Reshaping a minibinder against a DUF600 family protein

The starting design was a 92-residue minibinder aimed at a DUF600 family protein from Gammaproteobacteria. Its first helix lay against a target helix, its first strand paired with a target strand, and its neighbouring strands faced another helix. All the structures and binding effects here came from computation rather than measurement.

Target sequence: MSFDEIYLSIAGNMLENIQSKDWITSHIDVEYYGEDALEMGGGFTTKDNLFTSFKFRKFDRRIINDFHRLHQMTIENNFSKWNRAKFTLEPTGKFNMEFEWDQALFDEVERLNNE

Starting design: QKKKKFLLQLLRLRMKRFIKRNGDKIPPEERPQFFVFKFNGREFFIEVVRNEGGDFIFKFRDDEDDEEEIEAVFDGDFEELEEFIERLEKRL

Predicted starting complex, target first:
Amino acid sequence: MSFDEIYLSIAGNMLENIQSKDWITSHIDVEYYGEDALEMGGGFTTKDNLFTSFKFRKFDRRIINDFHRLHQMTIENNFSKWNRAKFTLEPTGKFNMEFEWDQALFDEVERLNNE
Amino acid sequence: QKKKKFLLQLLRLRMKRFIKRNGDKIPPEERPQFFVFKFNGREFFIEVVRNEGGDFIFKFRDDEDDEEEIEAVFDGDFEELEEFIERLEKRL
């Protein structure tokens, strides 16, 4: 499975969860804690610049496995590690994925894991 | 076990931060709204929503059950959060 196949899977899930015809951008933010935990947030913005949060409960559950697979593929391909991701999607079908390493987040999680 | 303790403490930390940040200051697009964790080979979910009064509703669900098993409404009181965590601990 390629990165592009996963990105399309994520985008398809988001498109099915945007009920507005006036949307101009959307995103999902992920904080990744390891194979045992992650958090997601996000939503879409309409032409009036109002933001509506996604109801992630209504997403196809593959969304969880999609981010786990992305993280695993990062490791398998020796790419830079990350614990934050932001996937952005536009109505035209354009998308962008940004990965970030947040050291403060990592240190915090490590403290909890060692307590 | 230590994995359970870690997951509950992680959840407590993230929920406290979510409550503090959304006390009028943090836009929705900058906060987590869906927690997923694995324990004993099963996935568990906590969804966070807001009611019209601005209270937070935390909805816990087991992956193998289509219905919510535990739901709590928080008006920003950490005692209610601790009670929610305790109920999760007993459930897990």
């Amino acid at each position: 499975m390629s990165f592009d196949e996963i990105y399309l899977s994520i985008a398809g899930n988001m498109l099915e969860n945007i009920q507005s015809k006036d949307w101009i951008t959307s995103h999902i933010d992920v904080e990744y804690y390891g194979e045992d935990a992650l958090e997601m947030g996000g939503g879409f913005t309409t032409k009036d610049n109002l933001f509506t949060s996604f109801k992630f409960r209504k997403f196809d559950r593959r969304i969880i496995n999609d981010f786990h697979r992305l993280h695993q593929m990062t490791i398998e391909n020796n790419f830079s590690k990350w614990n934050r991701a932001k996937f952005t999607l536009e109505p035209t079908g354009k998308f962008n994925m940004e990965f970030e390493w947040d050291q403060a987040l990592f240190d915090e999680v490590e403290r909890l894991n060692n307590e | 076990q230590k994995k359970k303790k870690f997951l509950l403490q992680l959840l407590r930390l993230r929920m406290k931060r979510f409550i503090k940040r959304n006390g009028d200051k943090i836009p929705p697009e900058e906060r987590p709204q869906f927690f997923v964790f694995k324990f004993n080979g099963r996935e568990f979910f906590i969804e966070v929503v807001r009611n019209e009064g601005g209270d937070f509703i935390f909805k816990f669900r087991d992956d193998e059950d289509d219905e919510e098993e535990i739901e709590a409404v928080f008006d920003g009181d950490f005692e209610e959060l601790e009670e929610f965590i305790e109920r999760l601990e007993k459930r897990l």

Each design was built from and compared with the best so far, called the parent sequence. Every change is in the binder.

The first design, L13V+E43G+E47R, reduced predicted binding. V13 kept the leucine's helix contacts, but both strand glutamates had formed salt bridges to target arginines. G43 lost the one to R61, while R47 put a positive charge beside R57, a likely repulsion.

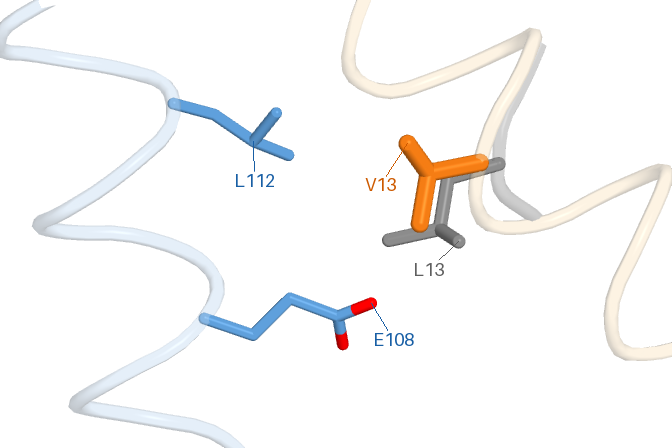
L13V beside target E108 and L112, with the old side chain gray, the new one orange and target residues blue. Each close-up shows one of several predicted models, with close polar atoms joined by dashes; the text follows the consensus of the predictions, so the two can differ.

With L13W alone, predicted binding was essentially unchanged, and the parent sequence stayed. The larger ring added packing on target L105 and a hydrogen bond to E108. Binder R17 lost its salt bridge to that glutamate, so gains and losses may have cancelled.

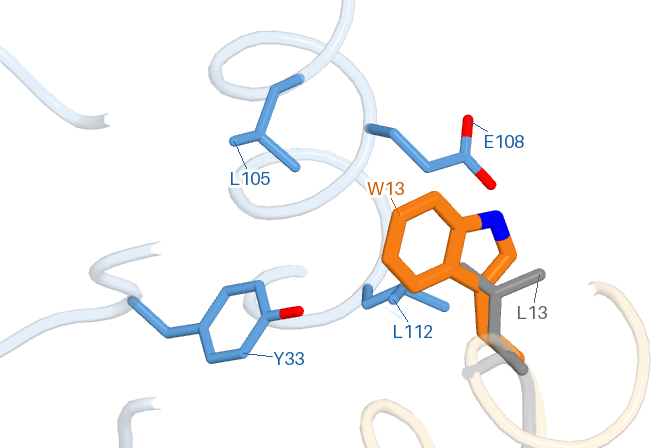
L13W with target Y33, L105, E108 and L112.

F6H+R17M+D63Y lowered predicted binding. Binder F6 had covered target V109, L112 and N113, whereas the more polar histidine reached only N113. M17 gave up the salt bridge to target E108, and Y63 traded one with target R61 for packing. Any of these could have contributed.

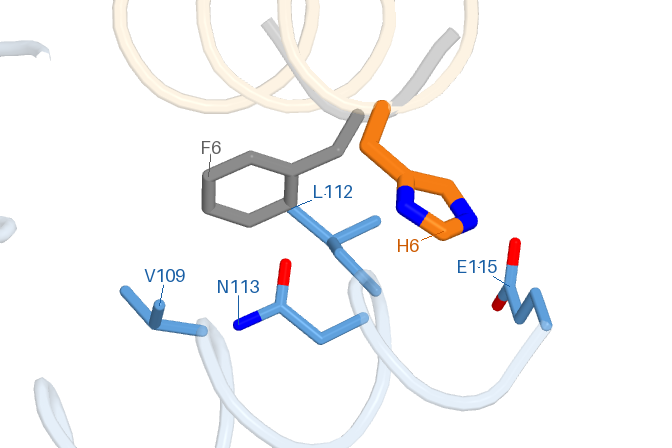
F6H near target V109, L112 and N113.

Predicted binding improved with F34L+V36S+R61Y, which became the parent sequence. On the first strand, L34 still packed on target M40 and F56, and S36 on L38 and I64, with backbone pairing intact. Y61 kept the contact with target R57 without placing two positive charges together. That relief is a plausible cause, though it was not tested alone.

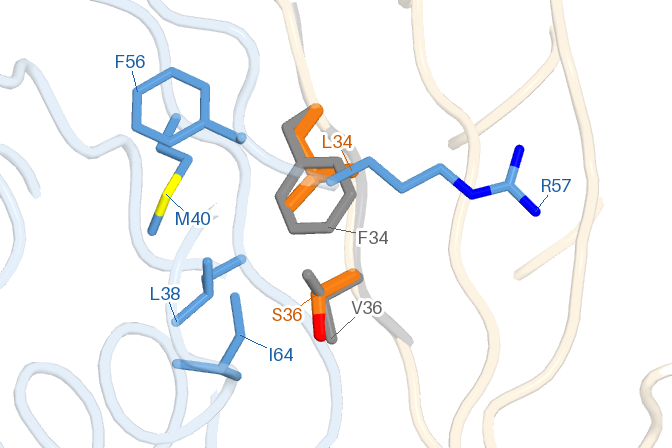
F34L and V36S among target L38, M40, F56 and I64.

L34G+F37N+F45Y sharply reduced predicted binding. Glycine kept the backbone bond to target M40 but had no side chain to pack on M40 and F56. Binder N37 only grazed target A37, where the phenylalanine had rested, and Y45 moved from target R61 and I64 to F56 and R57. The whole binder shifted, perhaps through losing these hydrophobic supports.

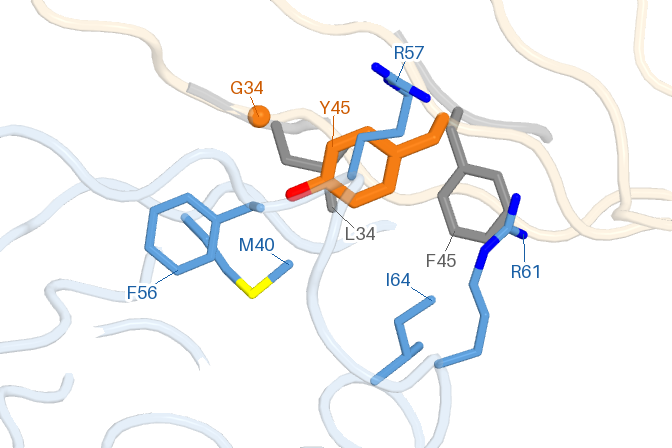
L34G and F45Y with target M40, F56, R57, R61 and I64.

For L10I+F45Y+E47N, predicted binding fell. In the helix, I10 kept its contacts and added target V109. On the second strand, Y45 was left with little hold on target R61 and I64, and N47 hardly reached R57, so the cost probably lay there.

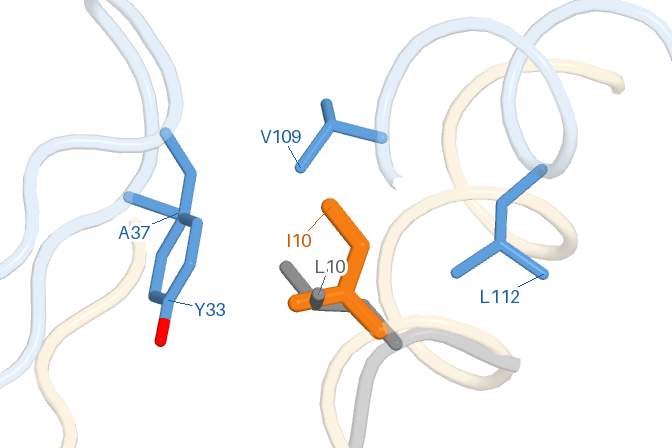
L10I near target Y33, V109 and L112.

F37A+E43V+E69D reduced predicted binding. Binder A37 still touched target A37, position 43 had little contact to lose, and the loop's D69 kept the salt bridge to target R57. Binder S36 and E47 lost some packing, but the contacts offer no clear explanation.

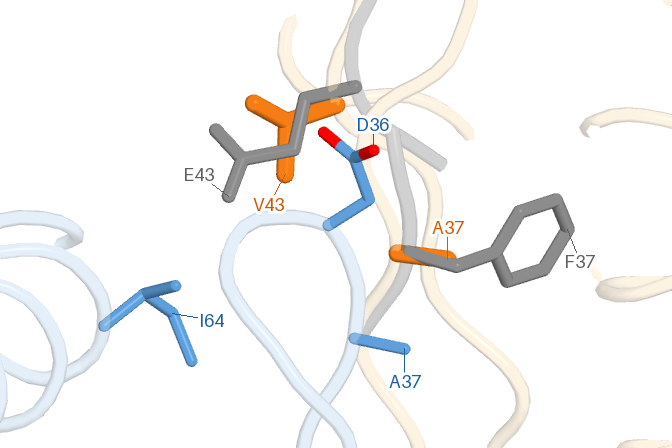
F37A and E43V with target D36, A37 and I64.

The single change L34D weakened predicted binding. Aspartate hydrogen-bonded to the backbone of target F56 but stopped packing on M40, and neighbouring binder Q33 lost contacts with target G41 and G42. A charge seems a poor substitute for leucine against this hydrophobic patch.

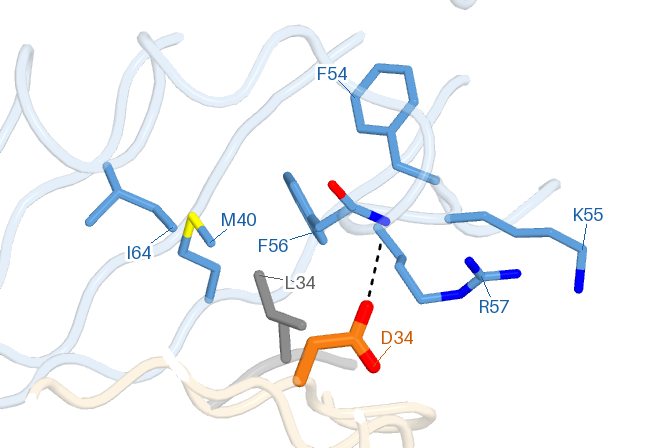
L34D beside target M40, F56 and I64.

P28I+L34F+F37D brought a large drop in predicted binding. The loop lost the proline's contact with target F51, and binder D37 set a negative charge near target D36, a likely penalty. F34 packed more widely than leucine, adding target L38 and I64, though Q33 again lost its G41 and G42 contacts.

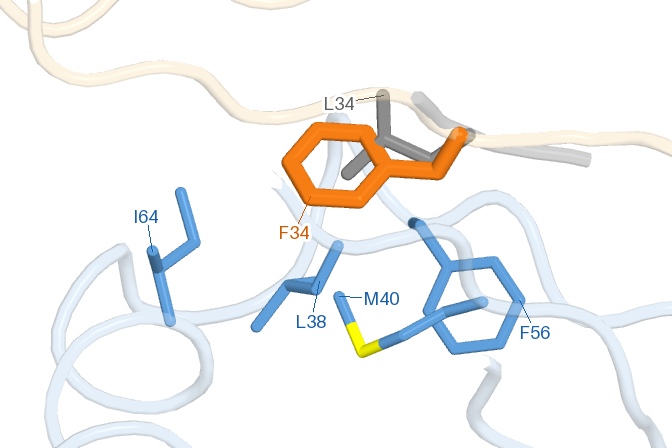
L34F among target L38, M40, F56 and I64.

Predicted binding declined with F6H+L34K+S36W. The tryptophan spread across target E35 to L38 and reached H68. However, H6 again left target V109 and L112, and K34, like aspartate, stopped packing on M40. Extra surface at one position apparently did not offset the losses at the others.

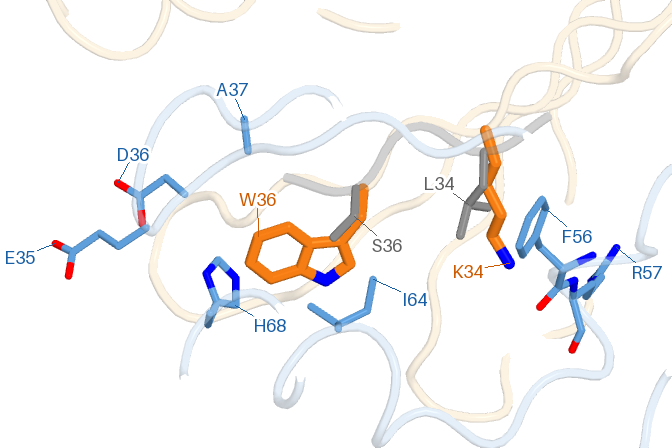
S36W and L34K with target E35, D36, A37, F56, I64 and H68.

L7H+Q9Y+L34Y greatly reduced predicted binding. Helix position 7 stayed marginal, Y9 gained packing on target L112, and Y34 added I64 to the leucine's contacts. Binder Q33 lost its packing on target S53, but the contacts do not account for so large a fall.

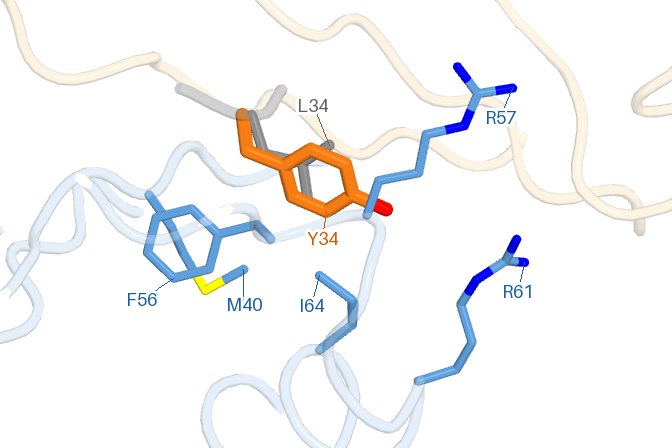
L34Y with target M40, F56 and I64.

Q9R+L13W+F35Y improved predicted binding and was carried forward. Where glutamine had only brushed the target, R9 formed a salt bridge with E115 and a hydrogen bond to the L112 backbone. W13 reached target L105, and Y35 exchanged packing on target Y33 and L38 for a hydrogen bond to E39. The tryptophan alone had made little difference in an earlier parent sequence, which suggests a role for its companions.

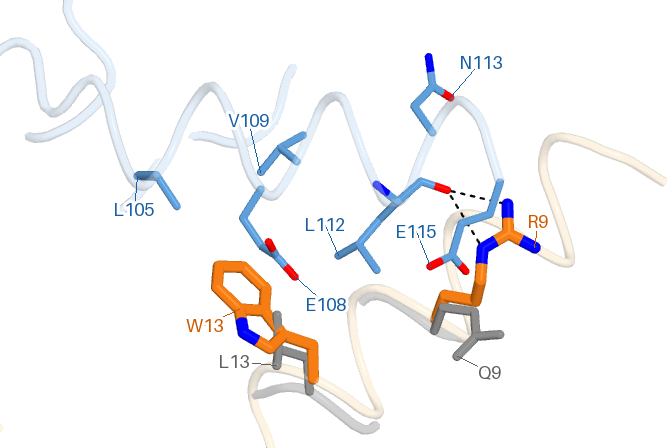
L13W and Q9R along target L105, E108, L112 and E115.

E47P cut predicted binding severely. It removed both the salt bridge and the packing with target R57. Proline also lacks the backbone NH used in strand pairing, so it may have disturbed the binder's own sheet.

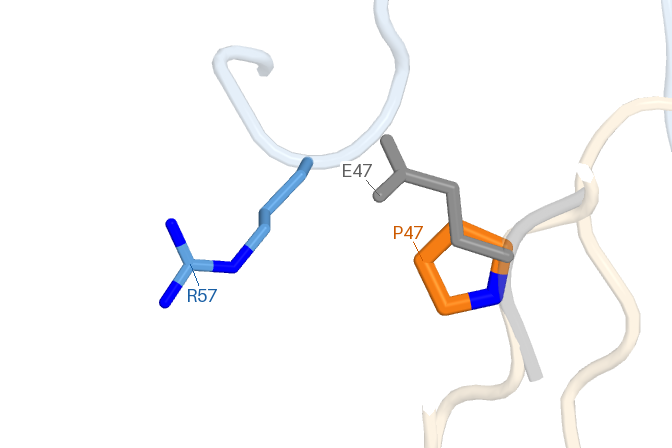
E47P beside target R57.

Predicted binding improved with D62E, giving a new parent sequence. This loop position went from scarcely meeting target R61 to a backbone hydrogen bond with it, and binder R14 regained a hydrogen bond to target Y33. No new salt bridge appeared, so the benefit may have come from a small adjustment in fit.

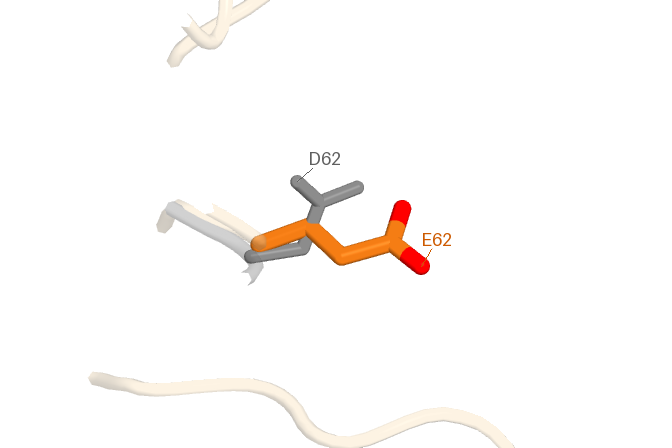
D62E, with no target residue close enough to be drawn.

With Q33D+F45S+Y61D, predicted binding dropped steeply. D33 kept most of the glutamine's contacts but not the hydrogen bond to target S53. Binder D61 swapped packing on target R57 for a salt bridge, while the small S45 lost hold of target R61 and I64. Losing both aromatic rings may have outweighed the new charge pair.

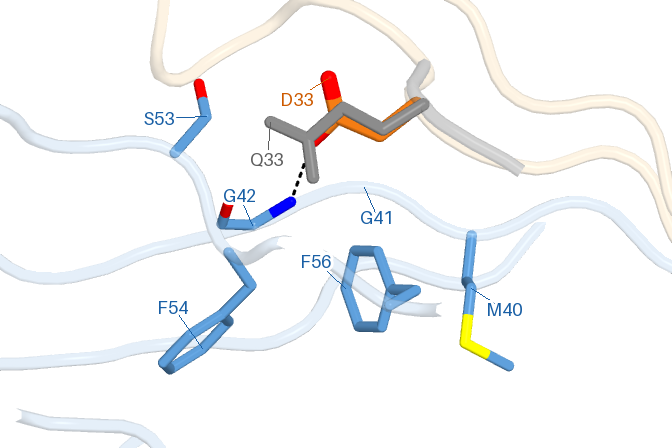
Q33D with target M40, G41, G42, S53 and F56.

Q33R on its own reduced predicted binding. Arginine formed salt bridges with target D29 and E39 but gave up the backbone pairing with M40 and the hydrogen bonds to G42 and S53. Binder L34 also stopped packing on M40. A well-seated strand appears to be worth more here than added salt bridges.

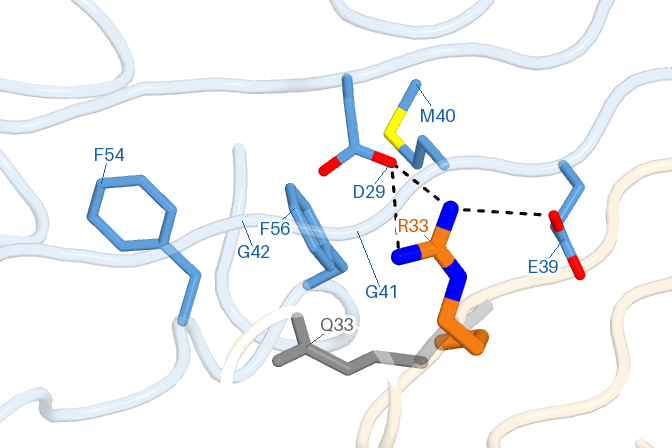
Q33R with target D29, E39, M40, G41 and G42.

W13L+Q33R+Y35F lowered predicted binding. L13 no longer reached target L105, while F35 packed on target E39 as the tyrosine had. R33 repeated its trade of backbone pairing for salt bridges, which may be enough to explain the result.

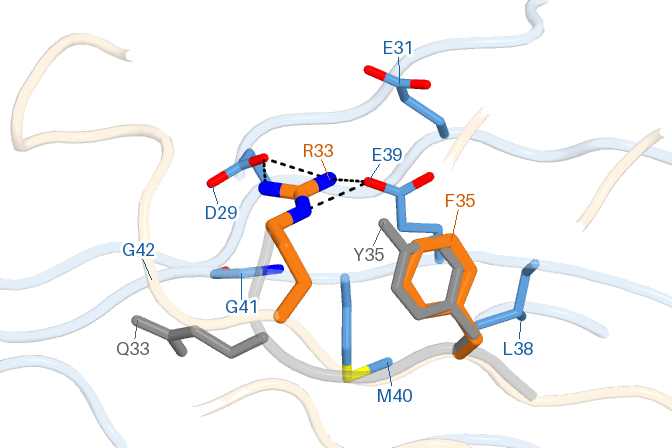
Q33R and Y35F near target D29, E39, M40 and G41.

For Y35H+F37L+Y61Q, predicted binding was reduced. H35 hydrogen-bonded to target E39, L37 left target A37 for Y33 and E39, and Q61 replaced packing on target R57 with a hydrogen bond. The binder settled in a shifted position, and its R14 lost bonds to target E31 and Y33, a possible source of the decline.

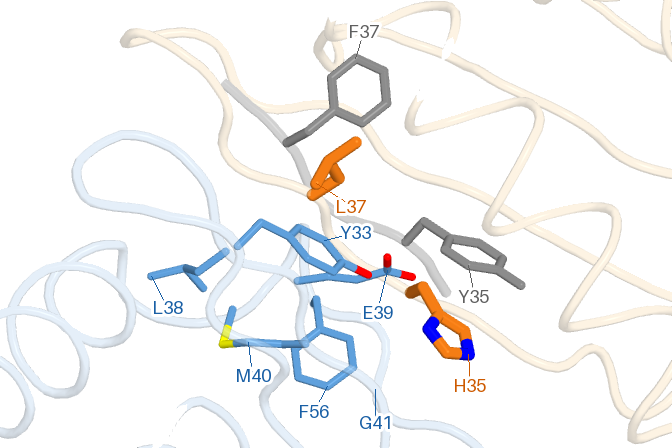
Y35H and F37L near target Y33, E39 and G41, with the old binder laid onto the new pose.

The best design overall combined Q9R+L13W+F34L+F35Y+V36S+R61Y+D62E. Its predicted binding was greatly improved over the start, and its interface was modelled with confidence.

Final design: QKKKKFLLRLLRWRMKRFIKRNGDKIPPEERPQLYSFKFNGREFFIEVVRNEGGDFIFKFYEDEDDEEEIEAVFDGDFEELEEFIERLEKRL

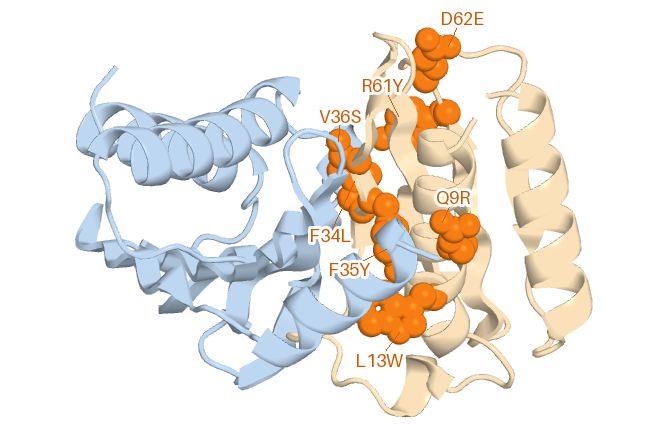
The final complex, with the target pale blue, the binder pale orange and side chains that differ from the start as orange spheres.

The predictions favor a binder whose first strand stays paired with the backbone of target D36, L38 and M40. That strand did best with glutamine at 33, bonding to target G42 and S53, and leucine at 34, against M40 and F56. Along the binder's helix, the best design used hydrophobic F6, L10 and W13 against target Y33, L105, V109 and L112, with arginines at 9, 14 and 17 meeting target glutamates. Facing target R57, R61 and I64, the predictions favor phenylalanine at 45, glutamate at 47 and 62, and tyrosine at 61.

The clearest things to avoid, each predicted to hurt alone, are arginine at 33, aspartate at 34 and proline at 47. Evidence from combined changes is less certain, but it also argues against like charges beside target R57 or D36, and against giving up the phenylalanines at 6, 37 and 45.